Client: A phenylalanine stands out on a strand of my target, a YARHG domain-containing protein from Bacteroidales, and two helices of my 67-residue minibinder close around it.

The target sequence: MLFILIIIPKPLLPQATTVSLNDLMAIYSYDIARVKTILASKGFKLSYNGDKFGRVEFYQWYYGRTSHNAEAFMQRYISGDPGNDNWYDDGLEYIVYNPEEFQRLIRSCESIKMELLNSGQKEFTYEDSYIRDPGTFRIYQNDKYWIHFNAVQEADKMIYKVLVRNKPQ

The starting binder: MDIWEELVEFIYKMFPGIREKFGAEELAKKLREELSKKGVEPDPDKPRSYYRVIAEANRIVRRLLAK

Co-folded model of the target and the binder:
Amino acid sequence: MLFILIIIPKPLLPQATTVSLNDLMAIYSYDIARVKTILASKGFKLSYNGDKFGRVEFYQWYYGRTSHNAEAFMQRYISGDPGNDNWYDDGLEYIVYNPEEFQRLIRSCESIKMELLNSGQKEFTYEDSYIRDPGTFRIYQNDKYWIHFNAVQEADKMIYKVLVRNKPQ
Amino acid sequence: MDIWEELVEFIYKMFPGIREKFGAEELAKKLREELSKKGVEPDPDKPRSYYRVIAEANRIVRRLLAK
Repeated sequence: MLFILIIIPKPLLPQATTVSLNDLMAIYSYDIARVKTILASKGFKLSYNGDKFGRVEFYQWYYGRTSHNAEAFMQRYISGDPGNDNWYDDGLEYIVYNPEEFQRLIRSCESIKMELLNSGQKEFTYEDSYIRDPGTFRIYQNDKYWIHFNAVQEADKMIYKVLVRNKPQ
Repeated sequence: MDIWEELVEFIYKMFPGIREKFGAEELAKKLREELSKKGVEPDPDKPRSYYRVIAEANRIVRRLLAK
């Protein structure tokens, strides 16, 4: 009996997830227990579970075989100012390496007619901006959220970042 | 524990393999150098800066592991 070894060629692009735009907004708005359930059903594994670094409580899930070889990261952060008892900030950052997944999420914003606030092709920095490296960005909004899309060139690959936050007041 | 030692412990939890390449002090120094090049630093007056440190450090470590 000849054993046939099926060699699956390494994909040219990173593996895509099934995360939708609606999933991102739900993951941002739901409590952590619900988020854990949703992400597990989509093949994500928990790596940071409310671990603190300085002023930030950090949650991270990864998609892939291991966290160091992950194809995507889902990250929630909660930060507060101990000297300001009412100041509270949180965000959801989704990091993907598959360009088609990134573009699908952008098209989803357009298909539901979110307003395009701003876009550009250069590094763009606000004081609290997450845009550091040369690349492109697009920022959409609806009545509740800003959604920032950043495509960042890093060495020999692209990193695609999607940030969901409450709109500034 | 200072913030850079705290960052290294945070990274070791996610990337245990980096411990074989960099001890804690060496990794702290490397991360601080690389983050400084990006203009990223923890700032007690800007709470979100700590998230920026975590996010950029994760990318730096992945590049170090790819080599």

Consultant: That is target Phe53, enclosed by binder helices 1 and 3. The structures and binding changes we discuss all come from calculation, not experiment. Each mutant is made from, and compared with, the best binder so far, the incumbent.

Client: What does N58D do in binder helix 3?

Consultant: Asn58 only grazes target Gln60. The mutant is a better predicted binder and becomes the incumbent. Asp58 hydrogen-bonds to target Tyr48 and Gln60 and rests against Tyr48, while binder Arg62 also gains a bond to Gln60. A short carboxylate probably suits these donors well enough to offset some contacts lost by helix 1.

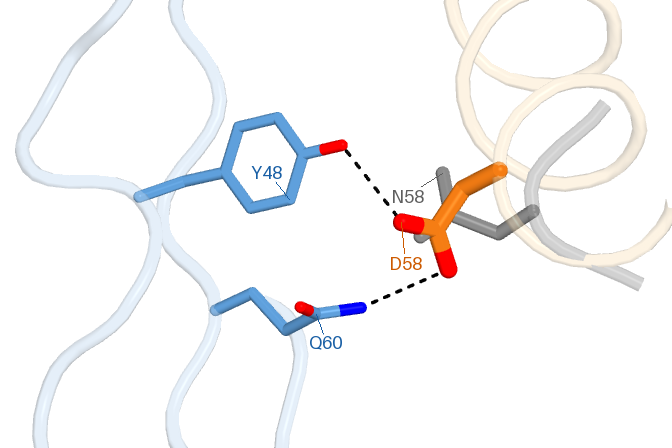
N58D beside target Tyr48 and Gln60, with the old side chain gray, the new one orange and target residues blue. The close-ups each come from a single predicted structure, whose polar contacts are dashed; the discussion ignores those that don't recur across predictions.

Client: With Asp58 kept, how about S36T in helix 2?

Consultant: Ser36 has no lasting target contact. Predicted affinity is about the same, so the incumbent stays. Thr36 brushes target Arg132, and binder Lys38 gains a backbone hydrogen bond to that residue, apparently of little value.

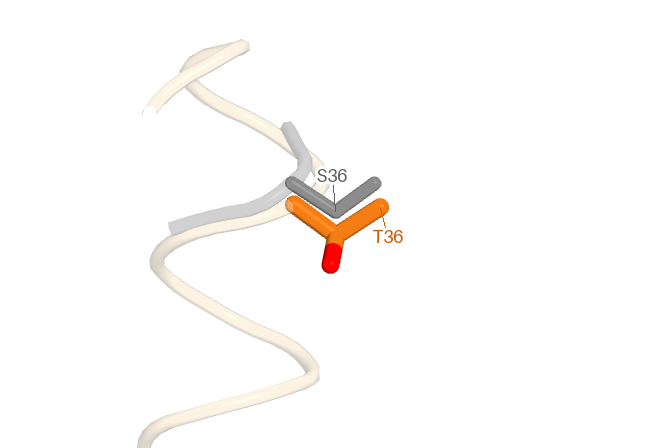
S36T, with no target residue near enough to draw.

Client: What if E6W, K13Y, R48A and Y50K come together?

Consultant: Binder Glu6 and Tyr50 contact target Phe53 and Gly54, Lys13 pairs with target Asp51, and Arg48 with target Asp89 and Asp128. Predicted affinity decreases sharply. No reliable binding arrangement emerges. Removing salt bridges while disturbing the Phe53 enclosure could explain this, but no single mutation can be blamed.

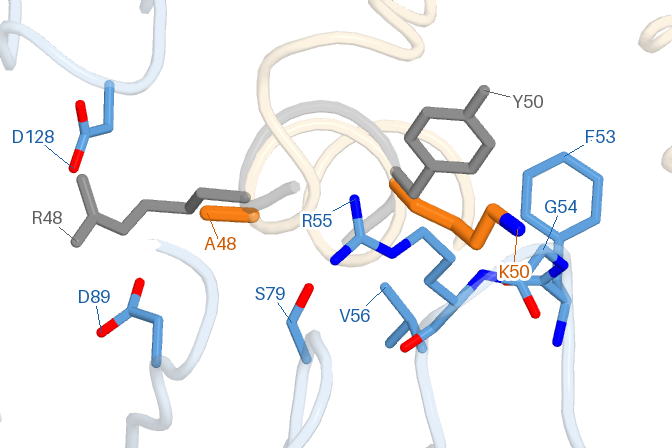
R48A and Y50K laid onto the earlier pose, near target Phe53, Gly54, Asp89 and Asp128.

Client: And D58E in helix 3?

Consultant: Asp58 hydrogen-bonds to target Tyr48 and Gln60. This mutation is expected to reduce affinity greatly, and the binder's placement becomes uncertain. Since the charge is unchanged, the extra methylene probably carries the carboxylate past its partners.

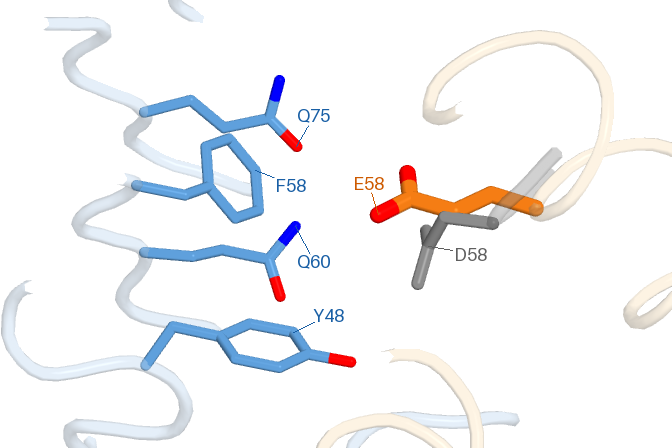
D58E with target Tyr48, Phe58, Gln60 and Gln75.

Client: How does R48H fare, in the loop before helix 3?

Consultant: Besides its salt bridges, Arg48 hydrogen-bonds to target Tyr77 and lies near the like-charged target Arg165. The predicted effect is neutral, and the mutation is not kept. His48 bonds to target Tyr77 and Asp89 and leans on Tyr130, perhaps compensating for the lost bridges.

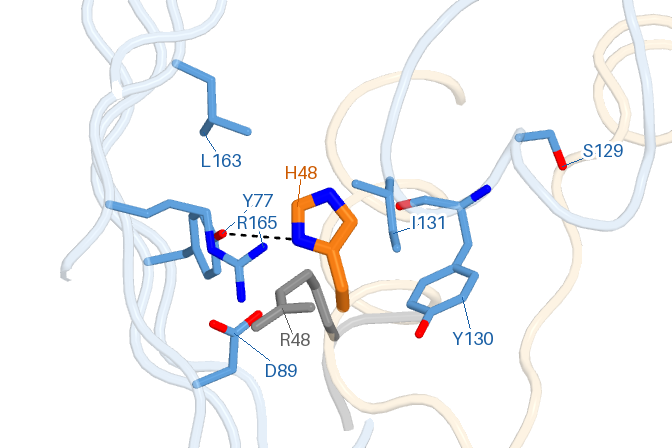
R48H among target Tyr77, Asp89, Tyr130 and Arg165.

Client: What about F10D, Y50N, I54L and A55Q?

Consultant: Binder Phe10, Tyr50 and Ile54 all press against target Phe53, while Ala55 skims target Gln75 and Glu93. This is a far poorer predicted binder, with no dependable pose. Making two aromatic positions small and polar plausibly dismantles the hydrophobic center, though the individual effects are unresolved.

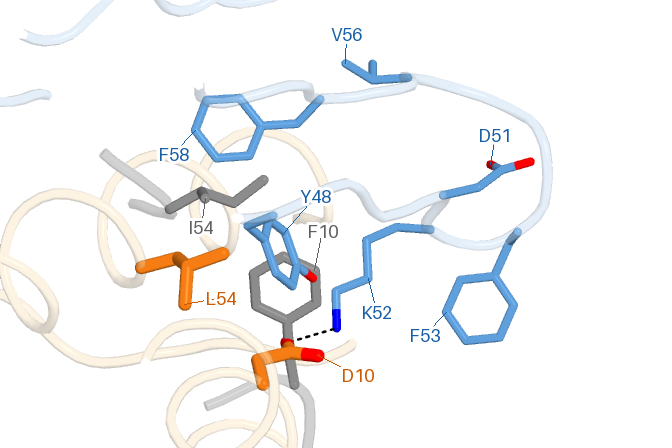
F10D and I54L with target Tyr48, Phe53, Val56 and Phe58.

Client: What happens with R52K in helix 3?

Consultant: Arg52 forms a salt bridge with target Glu93 but sits near target Lys161. Predicted affinity hardly moves, leaving the incumbent in place. Binder Lys52 only brushes target Tyr126, Ser129 and Tyr130, which suggests the bridge brings little net benefit.

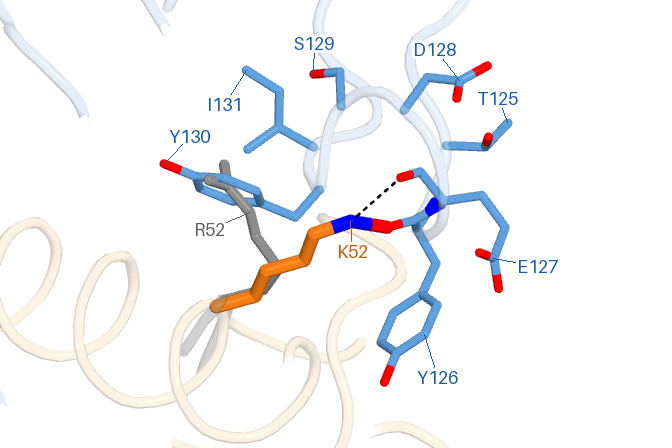
R52K near target Tyr126, Ser129 and Tyr130.

Client: And L7G, F10I, P44M and V53M together?

Consultant: Binder Leu7, Phe10 and Val53 surround target Phe53, and loop residue Pro44 grazes target Trp87. The set is predicted to impair binding severely. There is no trustworthy complex to inspect, but glycine removes a side chain and favors helix fraying, and isoleucine lacks the broad ring, so the enclosure may open.

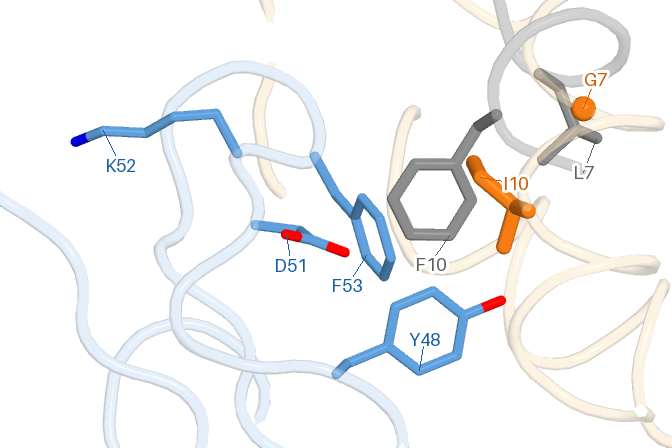
F10I and L7G with target Tyr48, Asp51, Lys52 and Phe53.

Client: What comes of E6Y, M14Q, F15L and A55H?

Consultant: Binder Glu6 bonds to the backbone of target Gly54, and Met14 lies against target Tyr48 and Asp51. Binder Phe15 lightly touches Tyr48, as Ala55 does target Gln75 and Glu93. The predicted effect is strongly negative, and the binder finds no convincing position. A lost hydrogen bond or crowding at binder position 55 might contribute.

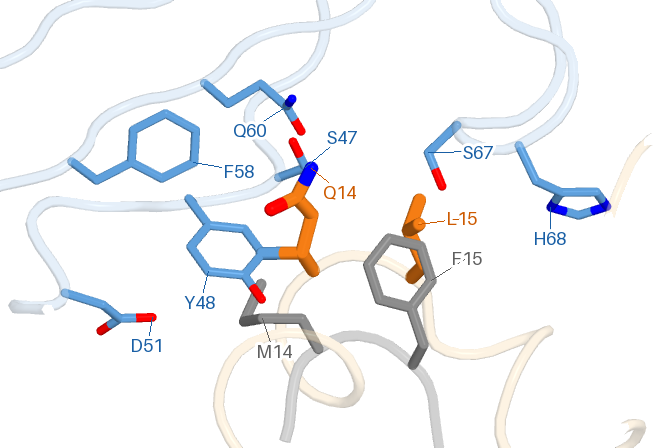
M14Q and F15L near target Tyr48, Asp51, Ser67 and His68.

Client: How about L7V, M14L, K38N and D58T?

Consultant: Binder Leu7 contacts target Phe53, Met14 and Asp58 meet target Tyr48, and Lys38 pairs with target Glu154. Predicted affinity decreases greatly, with no settled pose. Given the D58E result, losing Asp58 is a reasonable suspect, although this mutant does not isolate it.

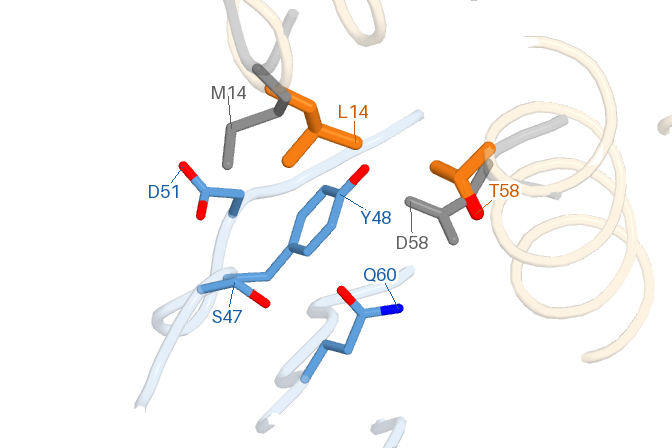
M14L and D58T laid onto the earlier pose, beside target Tyr48, Asp51 and Gln60.

Client: What does the charge reversal E56K do in helix 3?

Consultant: Glu56 makes a salt bridge with target Lys161, close to target Glu154. The mutant is a much poorer predicted binder. Lys56 pairs with Glu154 instead but faces the positive Lys161, and binder Arg63 loses its own bridge to Glu154. Matching Lys161 seems to matter more than giving Glu154 another partner.

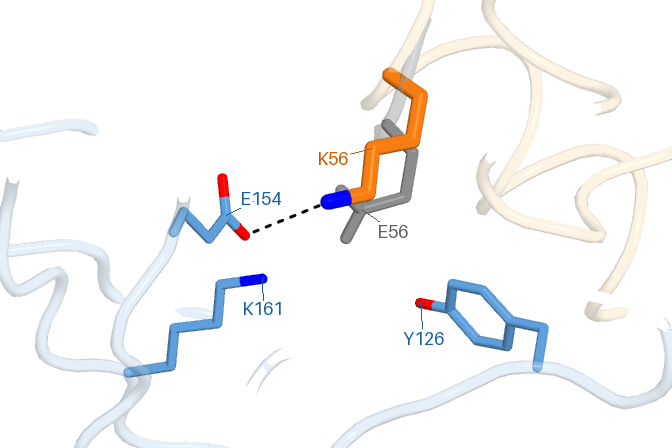
E56K with target Tyr126, Glu154 and Lys161.

Client: And M14V in helix 1?

Consultant: Met14 rests on target Tyr48 and Asp51. Binding is predicted to be essentially unchanged, so methionine stays. Val14 still reaches Tyr48, suggesting that a smaller hydrophobic group suffices.

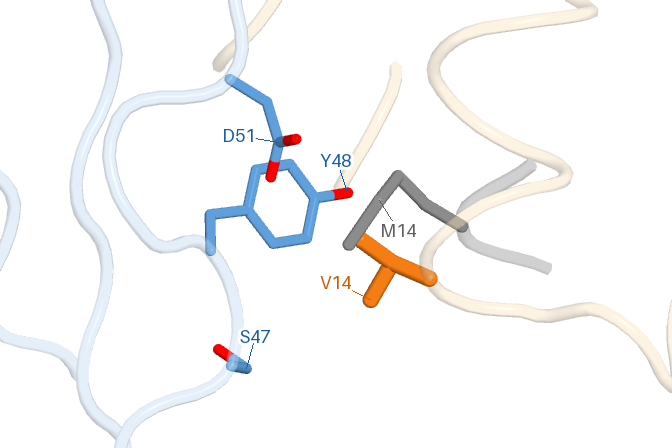
M14V beside target Ser47, Tyr48 and Asp51.

Client: What about P47L, in the loop leading to helix 3?

Consultant: Pro47 sits against target Trp87. The mutation is expected to reduce affinity substantially. The pose is too uncertain to show new contacts, but proline's rigid ring may shape this loop in a way leucine cannot.

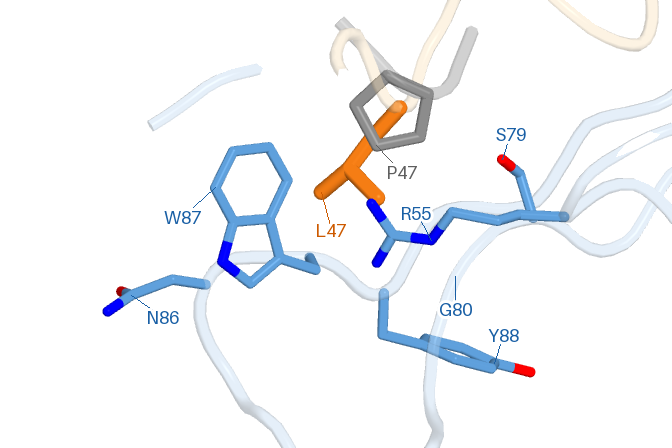
P47L laid onto the earlier pose, near target Arg55, Trp87 and Tyr88.

Client: How does R62L in helix 3 compare?

Consultant: Arg62 hydrogen-bonds to target Gln60 and the Ser67 backbone, and lies along target Phe73. The predicted effect is negative. Leu62 keeps the Phe73 contact and adds target His68, but that packing apparently cannot replace the hydrogen bonds.

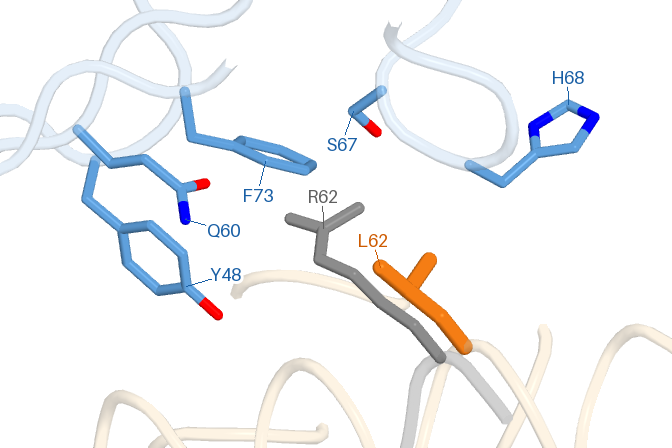
R62L with target Gln60, Ser67, His68 and Phe73.

Client: And R59H, a helical turn away?

Consultant: Arg59 bonds to target Tyr97, pairs with Glu154 and touches Ile159. This mutation is predicted to impair binding. His59 makes just a hydrogen bond to Glu154, probably because it is shorter and mostly uncharged.

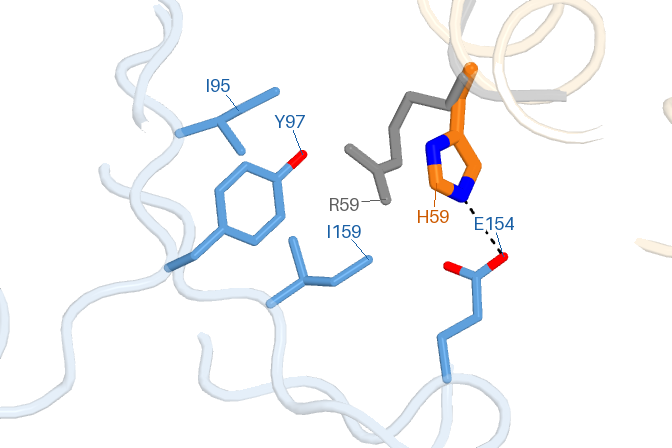
R59H with target Tyr97, Glu154 and Ile159.

Client: What do M14F, G39I, Y51D and E56P do together?

Consultant: Binder Met14 contacts target Tyr48, Gly39 grazes target Tyr130, and Glu56 pairs with target Lys161. Binder Tyr51 nestles against target Phe58 and Tyr77, bonding to Gln75 and Glu93. Predicted affinity decreases steeply, and no credible complex forms. An aspartate near Glu93 and a proline inside helix 3 are both plausible causes.

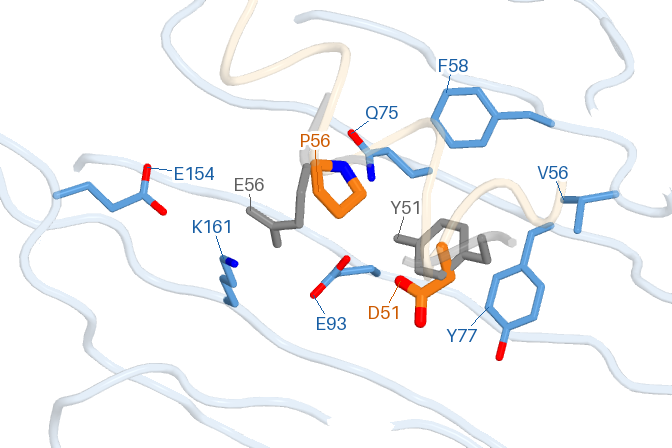
Y51D and E56P laid onto the earlier pose, with target Phe58, Tyr77, Glu93 and Lys161.

Client: How about K38R, G39I, A55D and R59Q?

Consultant: Binder Lys38 and Arg59 both pair with target Glu154, while Gly39 skims target Tyr130 and Ala55 skims target Gln75 and Glu93. The mutant is a far poorer predicted binder whose placement is unresolved. Asp55 might repel Glu93, and Gln59 cannot form a salt bridge, but their shares are unknown.

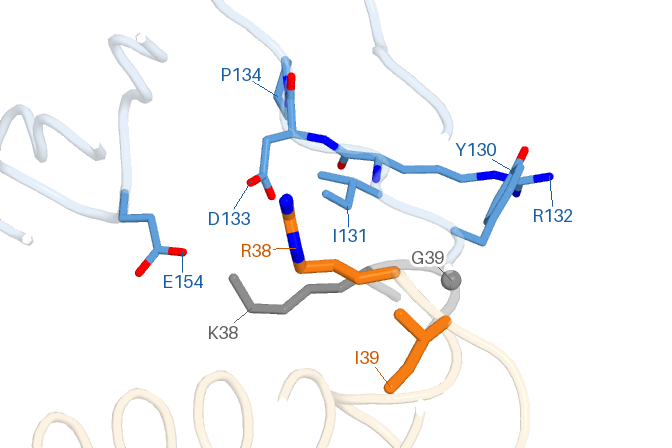
K38R and G39I laid onto the earlier pose, near target Tyr130, Asp133 and Glu154.

Client: And E41P, R48F, A55S and R63E?

Consultant: In the binder's loop, Glu41 has no stable target contact, and Arg48 bridges to target Asp89 and Asp128 beside Arg165. In helix 3, Ala55 skims target Gln75 and Glu93, and Arg63 pairs with target Glu154. The combination is predicted to improve binding and becomes the incumbent.

The pose shifts, and Ser55 hydrogen-bonds to Glu93. Phe48 only brushes target Tyr88 and Tyr130, Glu63 grazes target Lys157, and Pro41 stays clear. Binder Phe10 and Met14 gain contact with target Phe58 as Tyr51 loses it, and Pro47 leaves target Trp87. The new bond, the repacking or less repulsion from Arg165 may help, but no mutation can be credited alone.

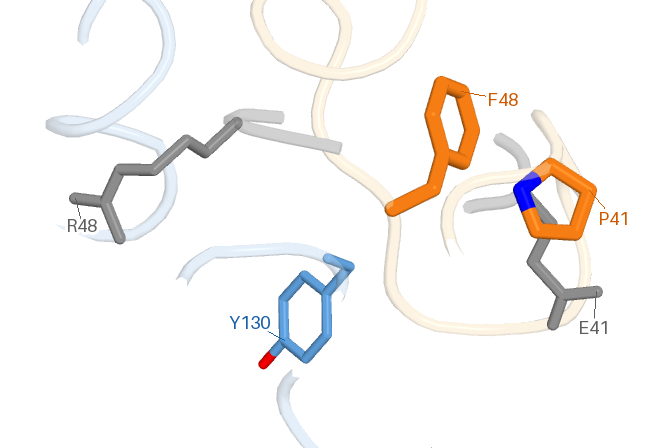
R48F and E41P with target Tyr130, the two binders overlaid in the mutant's pose.

Client: Which design is best overall?

Consultant: The one carrying E41P, R48F, A55S, N58D and R63E. It is a far better predicted binder than the start, with a confidently modelled interface.

Its sequence: MDIWEELVEFIYKMFPGIREKFGAEELAKKLREELSKKGVPPDPDKPFSYYRVISEADRIVRELLAK

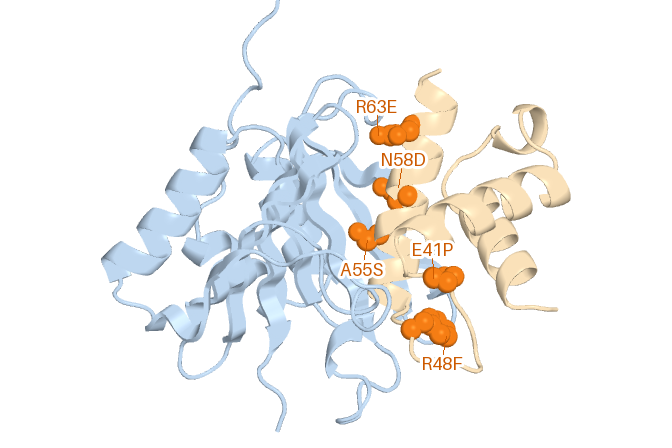
The whole final complex, with the target pale blue, the binder pale orange and side chains that differ from the start as orange spheres.

Client: So what does this target want from a binder?

Consultant: The predictions favor a hydrophobic enclosure for target Phe53, built from binder Ile3, Leu7, Phe10, Tyr50, Val53 and Ile54, with Tyr51 alongside bonding to target Glu93. That advice rests on contacts and combined mutations, so each residue's importance is uncertain.

Single mutations speak more clearly about helix 3. They favor aspartate at binder position 58, facing target Gln60, and glutamate at 56, facing target Lys161. Arginine suits position 59, reaching target Glu154, and position 62, bonding to target Gln60 and Ser67. Proline is preferred to leucine at loop position 47. More tentatively, binder position 55 suits something small, such as serine, while positions 14, 36, 48 and 52 tolerate the modest single changes tried.

The predictions argue against lengthening Asp58, reversing the charge of Glu56, giving up the polar reach of Arg59 or Arg62, and stripping hydrophobic side chains from around target Phe53.